# A nanobody against enterobactin synthase component D

The surface this nanobody covers on enterobactin synthase component D, from Gammaproteobacteria, combines a largely helical hydrophobic patch with acidic side chains, exposed aromatic rings and a group of basic residues.

Target sequence: MYRDFLTKLASITLPEGGLFEIERYIDQSGQAVLAQCDFDLAGCDIDLAATLEVQVPASVQLSVKKRQVEFIAGRYLANLCLTELMGTPYTVGIGAHREPIWPDGLMGAISHTHERAMALVAKREAFPFVGIDVEHWLDRETSTQIGFDIHDHNELDLLVTQGLTLEAATSLIFSAKESLFKATFPFIGRYFGFESARVVEFDRGEQTLVLMLEASLARYCLGQNLFRCQCFLQASTVTTVILNSSLDRTVITQRK

Starting nanobody: QVQLQESGGGLVQPGGSLRLSCAASGFPLFRYTMYWVRQAPEKGLEWVSTIRVIGIPDYYKDSVKGRFTVSRDNAKNTLYLQMNSLKPEDAAQYYCAADYDGNGIELDYRGQGTQVTVSS

The two are predicted to dock like this:
């Protein structure tokens, strides 16, 4: 899946515990780690936290089972990433907006569906902007109903003219903008909507796109307004990854 | 700011139906995983159903499967729970909640929820 982007590390198999297909990947510089797994909610419960050595705050302990399991899976994967990068596990904090709070010198993001979890953690010096998002495809009806809350006509055309269906284009733009939100939230510190970013480039062959963040928000992001996003299109899901160094900044006015 | 407001509860006879509403403000519903949860007297918080934007099947607690249907109206930014064939054990305070993909907004029981009472 990530062949030219990330290198797969040795697989992890748990004898029991409800998580399976536990995989880790590392970037070429050794300064970013992606971990992912699948899970079956029916085979999991809160006892999974003790088995996986995940600390569960009181607010999550009081939540429903589904939320408990999703939290535990995401934090377990984050701990796997931290162990690979730092040599020891660290506790990922919970911010005022329930966002992950990474140890000093690190950046990261967590994403999950009802059956899959992912975490991406990187050293801040190498990759100040880190985002990840995994989504099941939107159906056509939903894409039609909400598409223009996510993108405009020009953004949609960039993808559709390269042969993507409406569903695929809408799902990909949705996921890419979610990854951007996660990558920039540590700098901006507040909610912003889909209209604050635009897809300005798409390359189907390289499976990459570029997002432009509006100037009023970009000033908080080390002056960076263009963000490169890797796109991984699967049969039933899309995964988007932002793993940008300060050296990846592209000044769009200089391209021509 | 995120706000969720439940409505549509009331008193029904066993076998009756109710439709609960959850109006959201401060965020579009489709951006989050949404839940219906309930709390009966002397019981803890119990998950009822989950809905998300993506073409994933809605999930239900086994005891309500086939009787309850979760849905949403994106234009009204409102989540619904259609409850049919109500039983006395369904009586509870019902809440809606939102979860943002592991980096999300805190699960928050805004307002007082909406009371469902089933009396024989």
């Amino acid at each position: 899946m990530y062949r030219d982007f990330l290198t797969k590390l040795a697989s992890i198999t748990l004898p029991e515990g409800g998580l399976f297909e536990i995989e880790r990947y590392i970037d070429q510089s050794g300064q970013a780690v992606l971990a992912q797994c699948d899970f079956d909610l029916a085979g999991c419960d809160i006892d999974l936290a003790a088995t996986l050595e995940v600390q569960v705050p009181a607010s999550v302990q009081l939540s429903v089972k589904k939320r408990q399991v999703e939290f535990i899976a995401g934090r377990y994967l984050a701990n796997l990433c931290l162990t690979e990068l730092m040599g020891t596990p660290y506790t990922v904090g919970i911010g005022a907006h329930r966002e992950p709070i990474w140890p000093d010198g690190l950046m990261g993001a967590i994403s999950h569906t009802h059956e899959r979890a992912m975490a991406l953690v990187a050293k801040r010096e190498a990759f100040p902007f880190v985002g990840i998002d995994v989504e099941h495809w939107l159906d056509r009806e939903t894409s039609t109903q909400i598409g223009f809350d996510i993108h405009d006509h020009n953004e949609l055309d960039l993808l559709v003219t390269q042969g993507l269906t409406l569903e695929a284009a809408t799902s990909l733009i949705f996921s890419a903008k979610e990854s951007l939100f996660k990558a920039t939230f540590p700098f901006i510190g507040r909610y912003f909507g889909f209209e604050s970013a635009r897809v300005v480039e798409f390359d189907r062959g390289e499976q990459t796109l570029v997002l432009m963040l509006e100037a009023s928000l970009a000033r908080y992001c080390l002056g960076q307004n263009l963000f490169r996003c890797q796109c991984f299109l699967q049969a039933s899901t899309v995964t988007t990854v932002i793993l940008n160094s300060s050296l990846d900044r592209t000044v769009i006015t200089q391209r021509k | 700011q995120v706000q969720l407001q439940e409505s549509g509860g009331g008193l029904v006879q066993p076998g009756g139906s109710l439709r609960l509403s959850c109006a959201a403000s401060g965020f579009p519903l489709f951006r989050y995983t949404m839940y219906w949860v309930r709390q009966a007297p002397e019981k803890g918080l119990e998950w009822v159903s989950t809905i998300r934007v993506i073409g994933i099947p809605d999930y239900y607690k086994d005891s309500v499967k086939g009787r309850f249907t979760v849905s949403r109206d994106n234009a009204k930014n409102t989540l619904y729970l259609q409850m049919n064939s109500l039983k006395p054990e369904d009586a509870a305070q019902y809440y809606c909640a939102a979860d943002y993909d592991g980096n999300g907004i805190e699960l928050d029981y805004r307002g007082q929820g909406t009371q469902v009472t089933v009396s024989s």

Numbering is sequential along each chain and follows no antibody scheme. At the outset, binder Phe30 in CDR1 lies against target Ile146, Asp149, Ile150, Phe174 and Phe194. Binder Arg31 forms a salt bridge with target Glu178, which also hydrogen-bonds to binder Tyr100 in CDR3.

Each variant is made from, and compared with, the best design so far, called the parent sequence. Structures and outcomes alike are computed, not measured in an assay.

## 1. G102A

G102A brings no appreciable change in predicted binding. In CDR3, Gly102 makes a backbone hydrogen bond to target His112, whereas alanine only grazes that residue and target Ile110. The bond appears dispensable here, and the parent sequence stays.

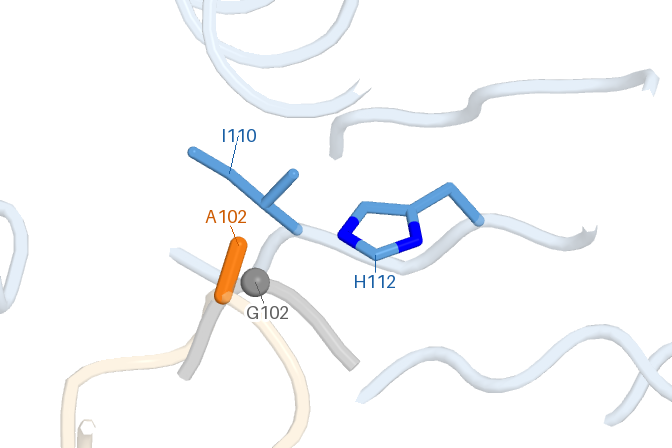
G102A beside target Ile110 and His112, with the old residue gray, the new one orange and the target's residues blue. Each close-up shows one of several predicted models, with close polar atoms joined by dashes; only those that persist from model to model count as bonds in the text.

## 2. G55D and P57R

The variant carrying G55D and P57R is predicted to be a much stronger binder. In CDR2, Pro57 has no steady partner, but arginine rests against target His114. Asp55 gives up glycine's faint contact with target Trp137. The pose also shifts, and binder Ile54 gains contact with target Ile146.

Replacing glycine and proline may reshape the loop, though neither substitution can be credited alone. Both enter the parent sequence.

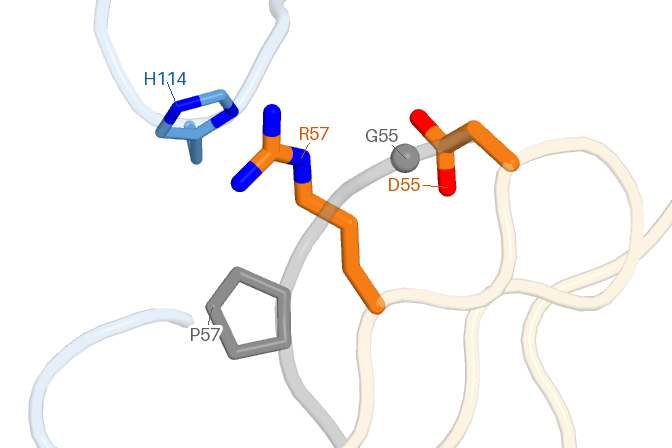
G55D and P57R with target His114, the old binder laid onto the new pose.

## 3. E106P

For E106P, the prediction is enhanced binding. Glu106 in CDR3 forms a salt bridge with target Arg98. Proline instead lies against target His97 and Phe185, while binder Asp108 takes up the pairing with the arginine. The benefit plausibly comes from adding ring packing while the target's charge still finds a partner. E106P is carried forward.

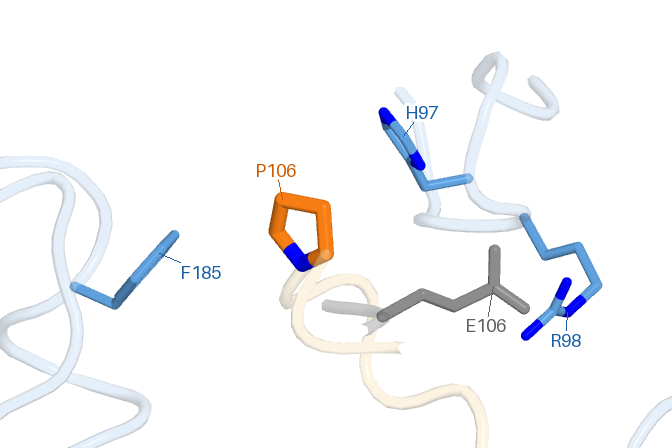
E106P with target His97, Arg98 and Phe185.

## 4. F30L and D99Q

Together, F30L and D99Q destabilize the modelled complex. Leu30 retains target Ile146, Ile150 and Phe194 but loses Asp149 and Phe174. In CDR3, Asp99 forms salt bridges with target Arg67 and Arg98, whereas neutral glutamine merely brushes Arg67.

Binder Arg31 also parts from target Tyr191, and binder Arg57 from target His114. New contacts by binder Val2 and Pro28 evidently do not compensate. The cost cannot be divided between the substitutions, and neither is kept.

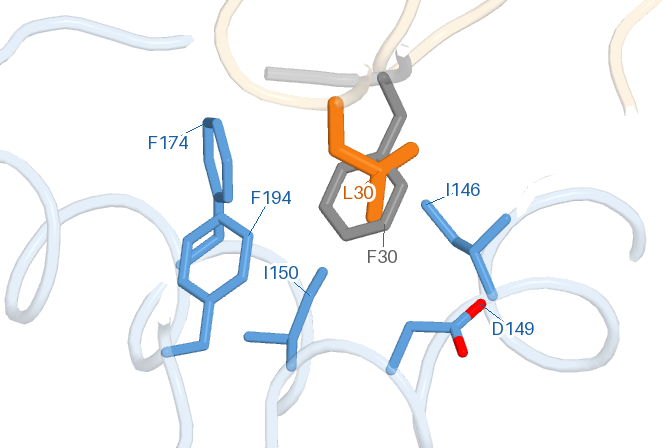
F30L with target Ile146, Asp149, Ile150, Phe174 and Phe194.

## 5. R31W

Under R31W, predicted affinity falls steeply. Besides pairing with target Glu178, binder Arg31 hydrogen-bonds to target Tyr191 and the backbone of Phe192, and lies against Phe194. Tryptophan is bulky and uncharged, and probably cannot reproduce this network. The variant cannot be placed reliably on the target, so its contacts are unknown. Arginine stays.

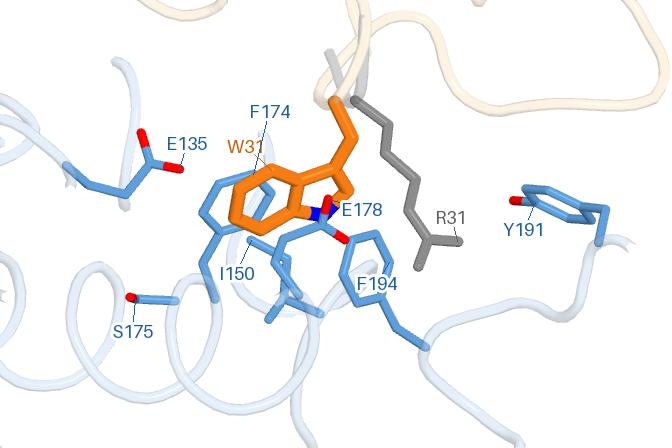
R31W laid onto the earlier design's pose, with target residues including Glu178, Tyr191 and Phe194.

## 6. F30V and Y100H

F30V with Y100H gives a far worse binder in the prediction. Of the target patch under Phe30, valine reaches only Phe194. His100 preserves tyrosine's hydrogen bond to target Glu178 and contact with Phe181, and also meets Lys182. Binder Asn74 loses target Gln145 and Ile146, and binder Arg31 its hydrogen bond to target Tyr191.

Uncovering the hydrophobic patch is a likely cause, although Y100H may contribute. Both are discarded.

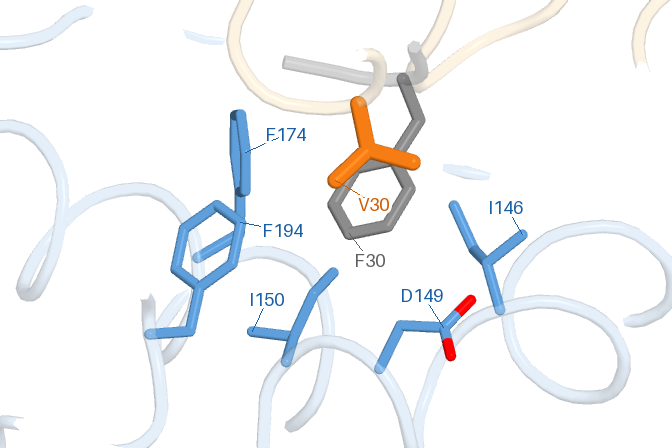
F30V with target Ile146, Asp149, Ile150, Phe174 and Phe194.

## 7. Y59R

As a variant of the parent sequence, Y59R is predicted to bind much more weakly. Tyr59 in CDR2 rests on target Leu41 and Lys66. Arginine removes the ring and could bring like charge close to the lysine, but this remains an inference because the variant yields no trustworthy pose. Tyrosine is retained.

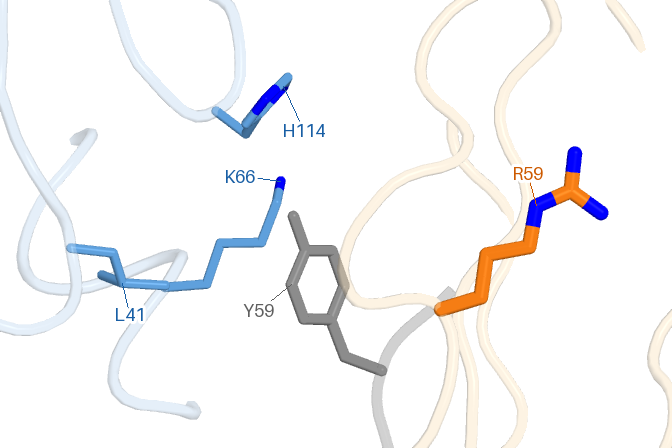
Y59R with target Leu41, Lys66 and His114.

## 8. D99S

For D99S, the prediction is essentially unaltered binding. Serine gives up aspartate's salt bridges to target Arg67 and Arg98 and finds no lasting contact instead. The contacts do not explain this tolerance, although ion pairs can cost nearly as much in desolvation as they return. The parent sequence keeps Asp99.

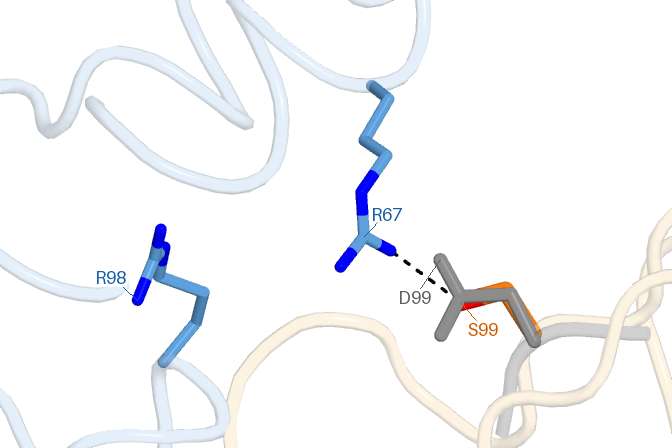
D99S with target Arg67 and Arg98.

## 9. D99E

D99E stabilizes the modelled complex. Like aspartate, glutamate pairs with target Arg67 and Arg98. Elsewhere, binder Tyr32, Tyr35 and Trp47 gain contacts with target Tyr191, Arg67 and Ser63, respectively, while binder Asp101 loses a backbone hydrogen bond to target His112.

Since serine does about as well as aspartate, charge alone is an unlikely explanation. The extra methylene may let the salt bridges form while nearby residues settle more closely. D99E joins the parent sequence.

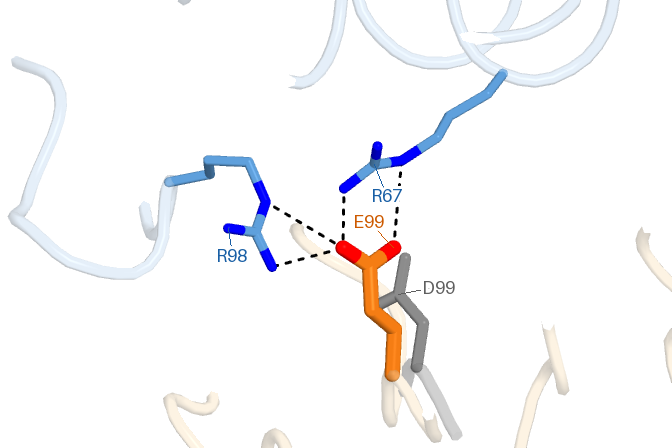
D99E with target Arg67 and Arg98.

## 10. F30V and G104R

Under F30V and G104R, computed affinity drops sharply. Val30 again keeps only target Phe194. In CDR3, Gly104 skims target Glu99 and Pro100, whereas arginine lies against target Trp102. Binder Pro28 gains target Tyr191, but the packing acquired with D99E disappears.

A second large loss involving F30V points toward valine being too small, though no variant isolates it. Neither substitution is kept.

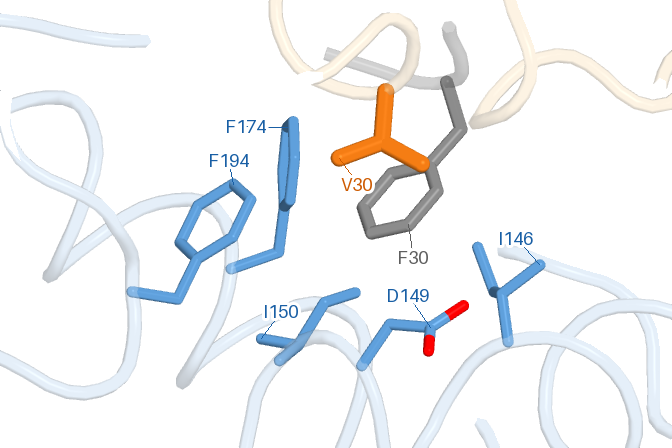
F30V beside target Ile146, Asp149, Ile150, Phe174 and Phe194.

## 11. Y59L

Y59L gives a worse predicted binder. Leucine maintains tyrosine's contact with target Lys66 but not Leu41, and binder Trp47 loses target Ser63. Because an uncharged replacement also does harm, the shape and reach of the aromatic side chain probably matter. Tyr59 remains.

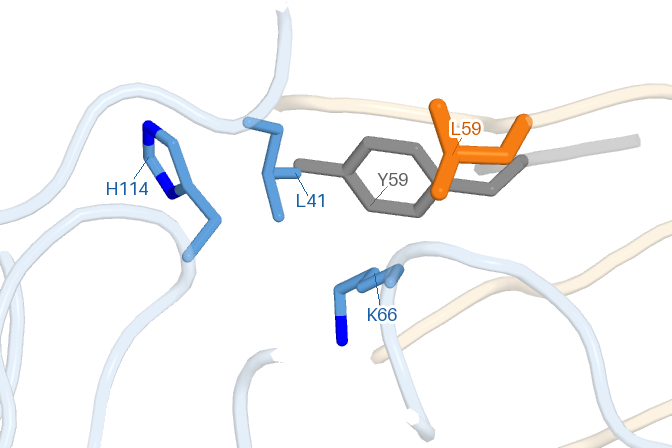
Y59L with target Leu41, Lys66 and His114.

## 12. P28T and F30L

The variant with P28T and F30L is expected to bind about as well as the parent sequence. Pro28 in CDR1 only grazes target Tyr191 and Phe194, while threonine makes a backbone hydrogen bond to the first and packs against the second. Leu30 keeps just target Ile146 and Asp149. Binder Arg31 loses target Tyr191, and binder Tyr35 loses target Arg67.

Threonine's gains may offset these losses, but its effect is not tested separately. The parent sequence stands.

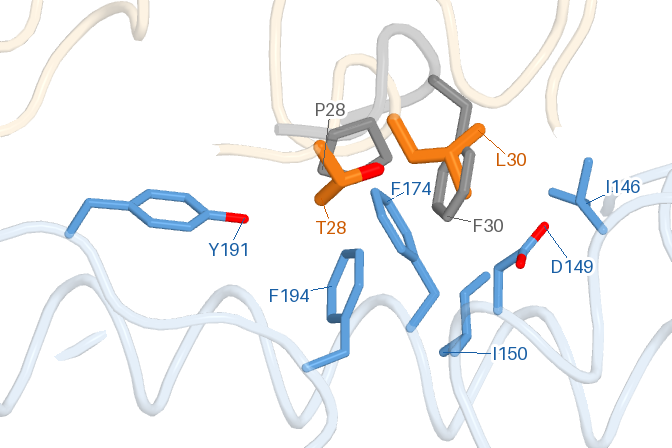
P28T and F30L with target Ile146, Asp149, Ile150, Phe174, Tyr191 and Phe194.

## 13. N103S and I105V

For N103S with I105V, the prediction is little effect on binding. In CDR3, Asn103 touches target Ile110, whereas serine touches Lys182. Val105 loses isoleucine's contact with that lysine but retains target Phe181 and Phe185, and binder Thr50 gains target Lys66. Continued cover of the aromatic rings may explain the tolerance. The pair is not adopted.

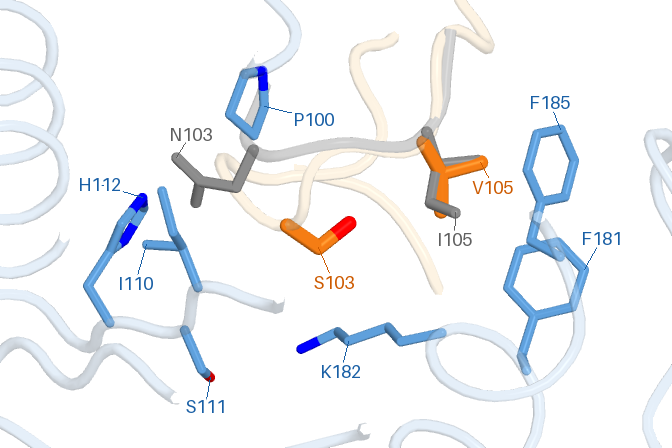
N103S and I105V with target residues including Ile110, Phe181, Lys182 and Phe185.

## 14. G26Q and Y32L

Together, G26Q and Y32L are predicted to destabilize the complex. In CDR1, position 26 scarcely meets target Tyr191 as either glycine or glutamine. Binder Tyr32 packs against that ring, but leucine has no steady partner. Binder Arg31 also loses its hold on target Tyr191 and its packing against Glu178, although binder Asp108 gains target His97.

Loosening around target Tyr191 is a plausible cause, with neither substitution isolated. Both are rejected.

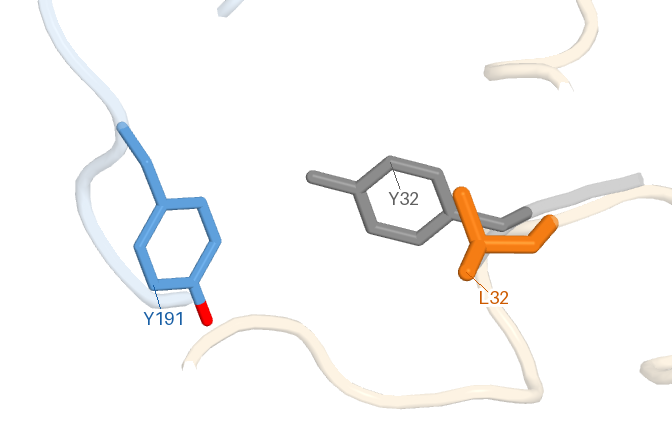
Y32L with target Tyr191.

## What this target wants from a binder

The best design carries G55D, P57R, D99E and E106P. It has a confidently modelled interface and is predicted to bind far better than the starting nanobody.

Final sequence: QVQLQESGGGLVQPGGSLRLSCAASGFPLFRYTMYWVRQAPEKGLEWVSTIRVIDIRDYYKDSVKGRFTVSRDNAKNTLYLQMNSLKPEDAAQYYCAAEYDGNGIPLDYRGQGTQVTVSS

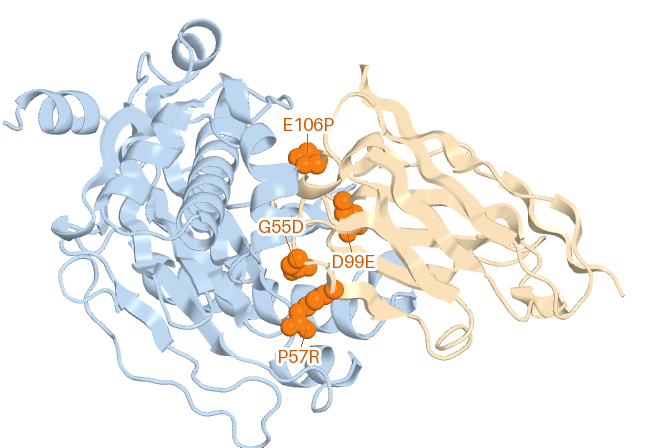
The final complex, with the target pale blue, the binder pale orange and the side chains that differ from the start as orange spheres.

The predictions favor a large hydrophobic side chain at binder position 30, where phenylalanine best covers the patch around target Ile146, Phe174 and Phe194. They favor arginine at 31 for target Glu178 and Tyr191, tyrosine at 59 across target Leu41 and Lys66, and, less certainly, tyrosine at 32 against target Tyr191.

In CDR2, Asp55 and Arg57 are favored as a pair, with the arginine on target His114. In CDR3, the preferences are glutamate at 99, reaching target Arg67 and Arg98, and proline at 106 against target His97. Binder positions 102, 103 and 105 tolerate the modest changes tried.

The predictions argue against tryptophan at binder position 31, arginine or leucine at 59 and, on the evidence of paired substitutions, valine at 30 or changes that loosen CDR1 from target Tyr191 without a compensating contact.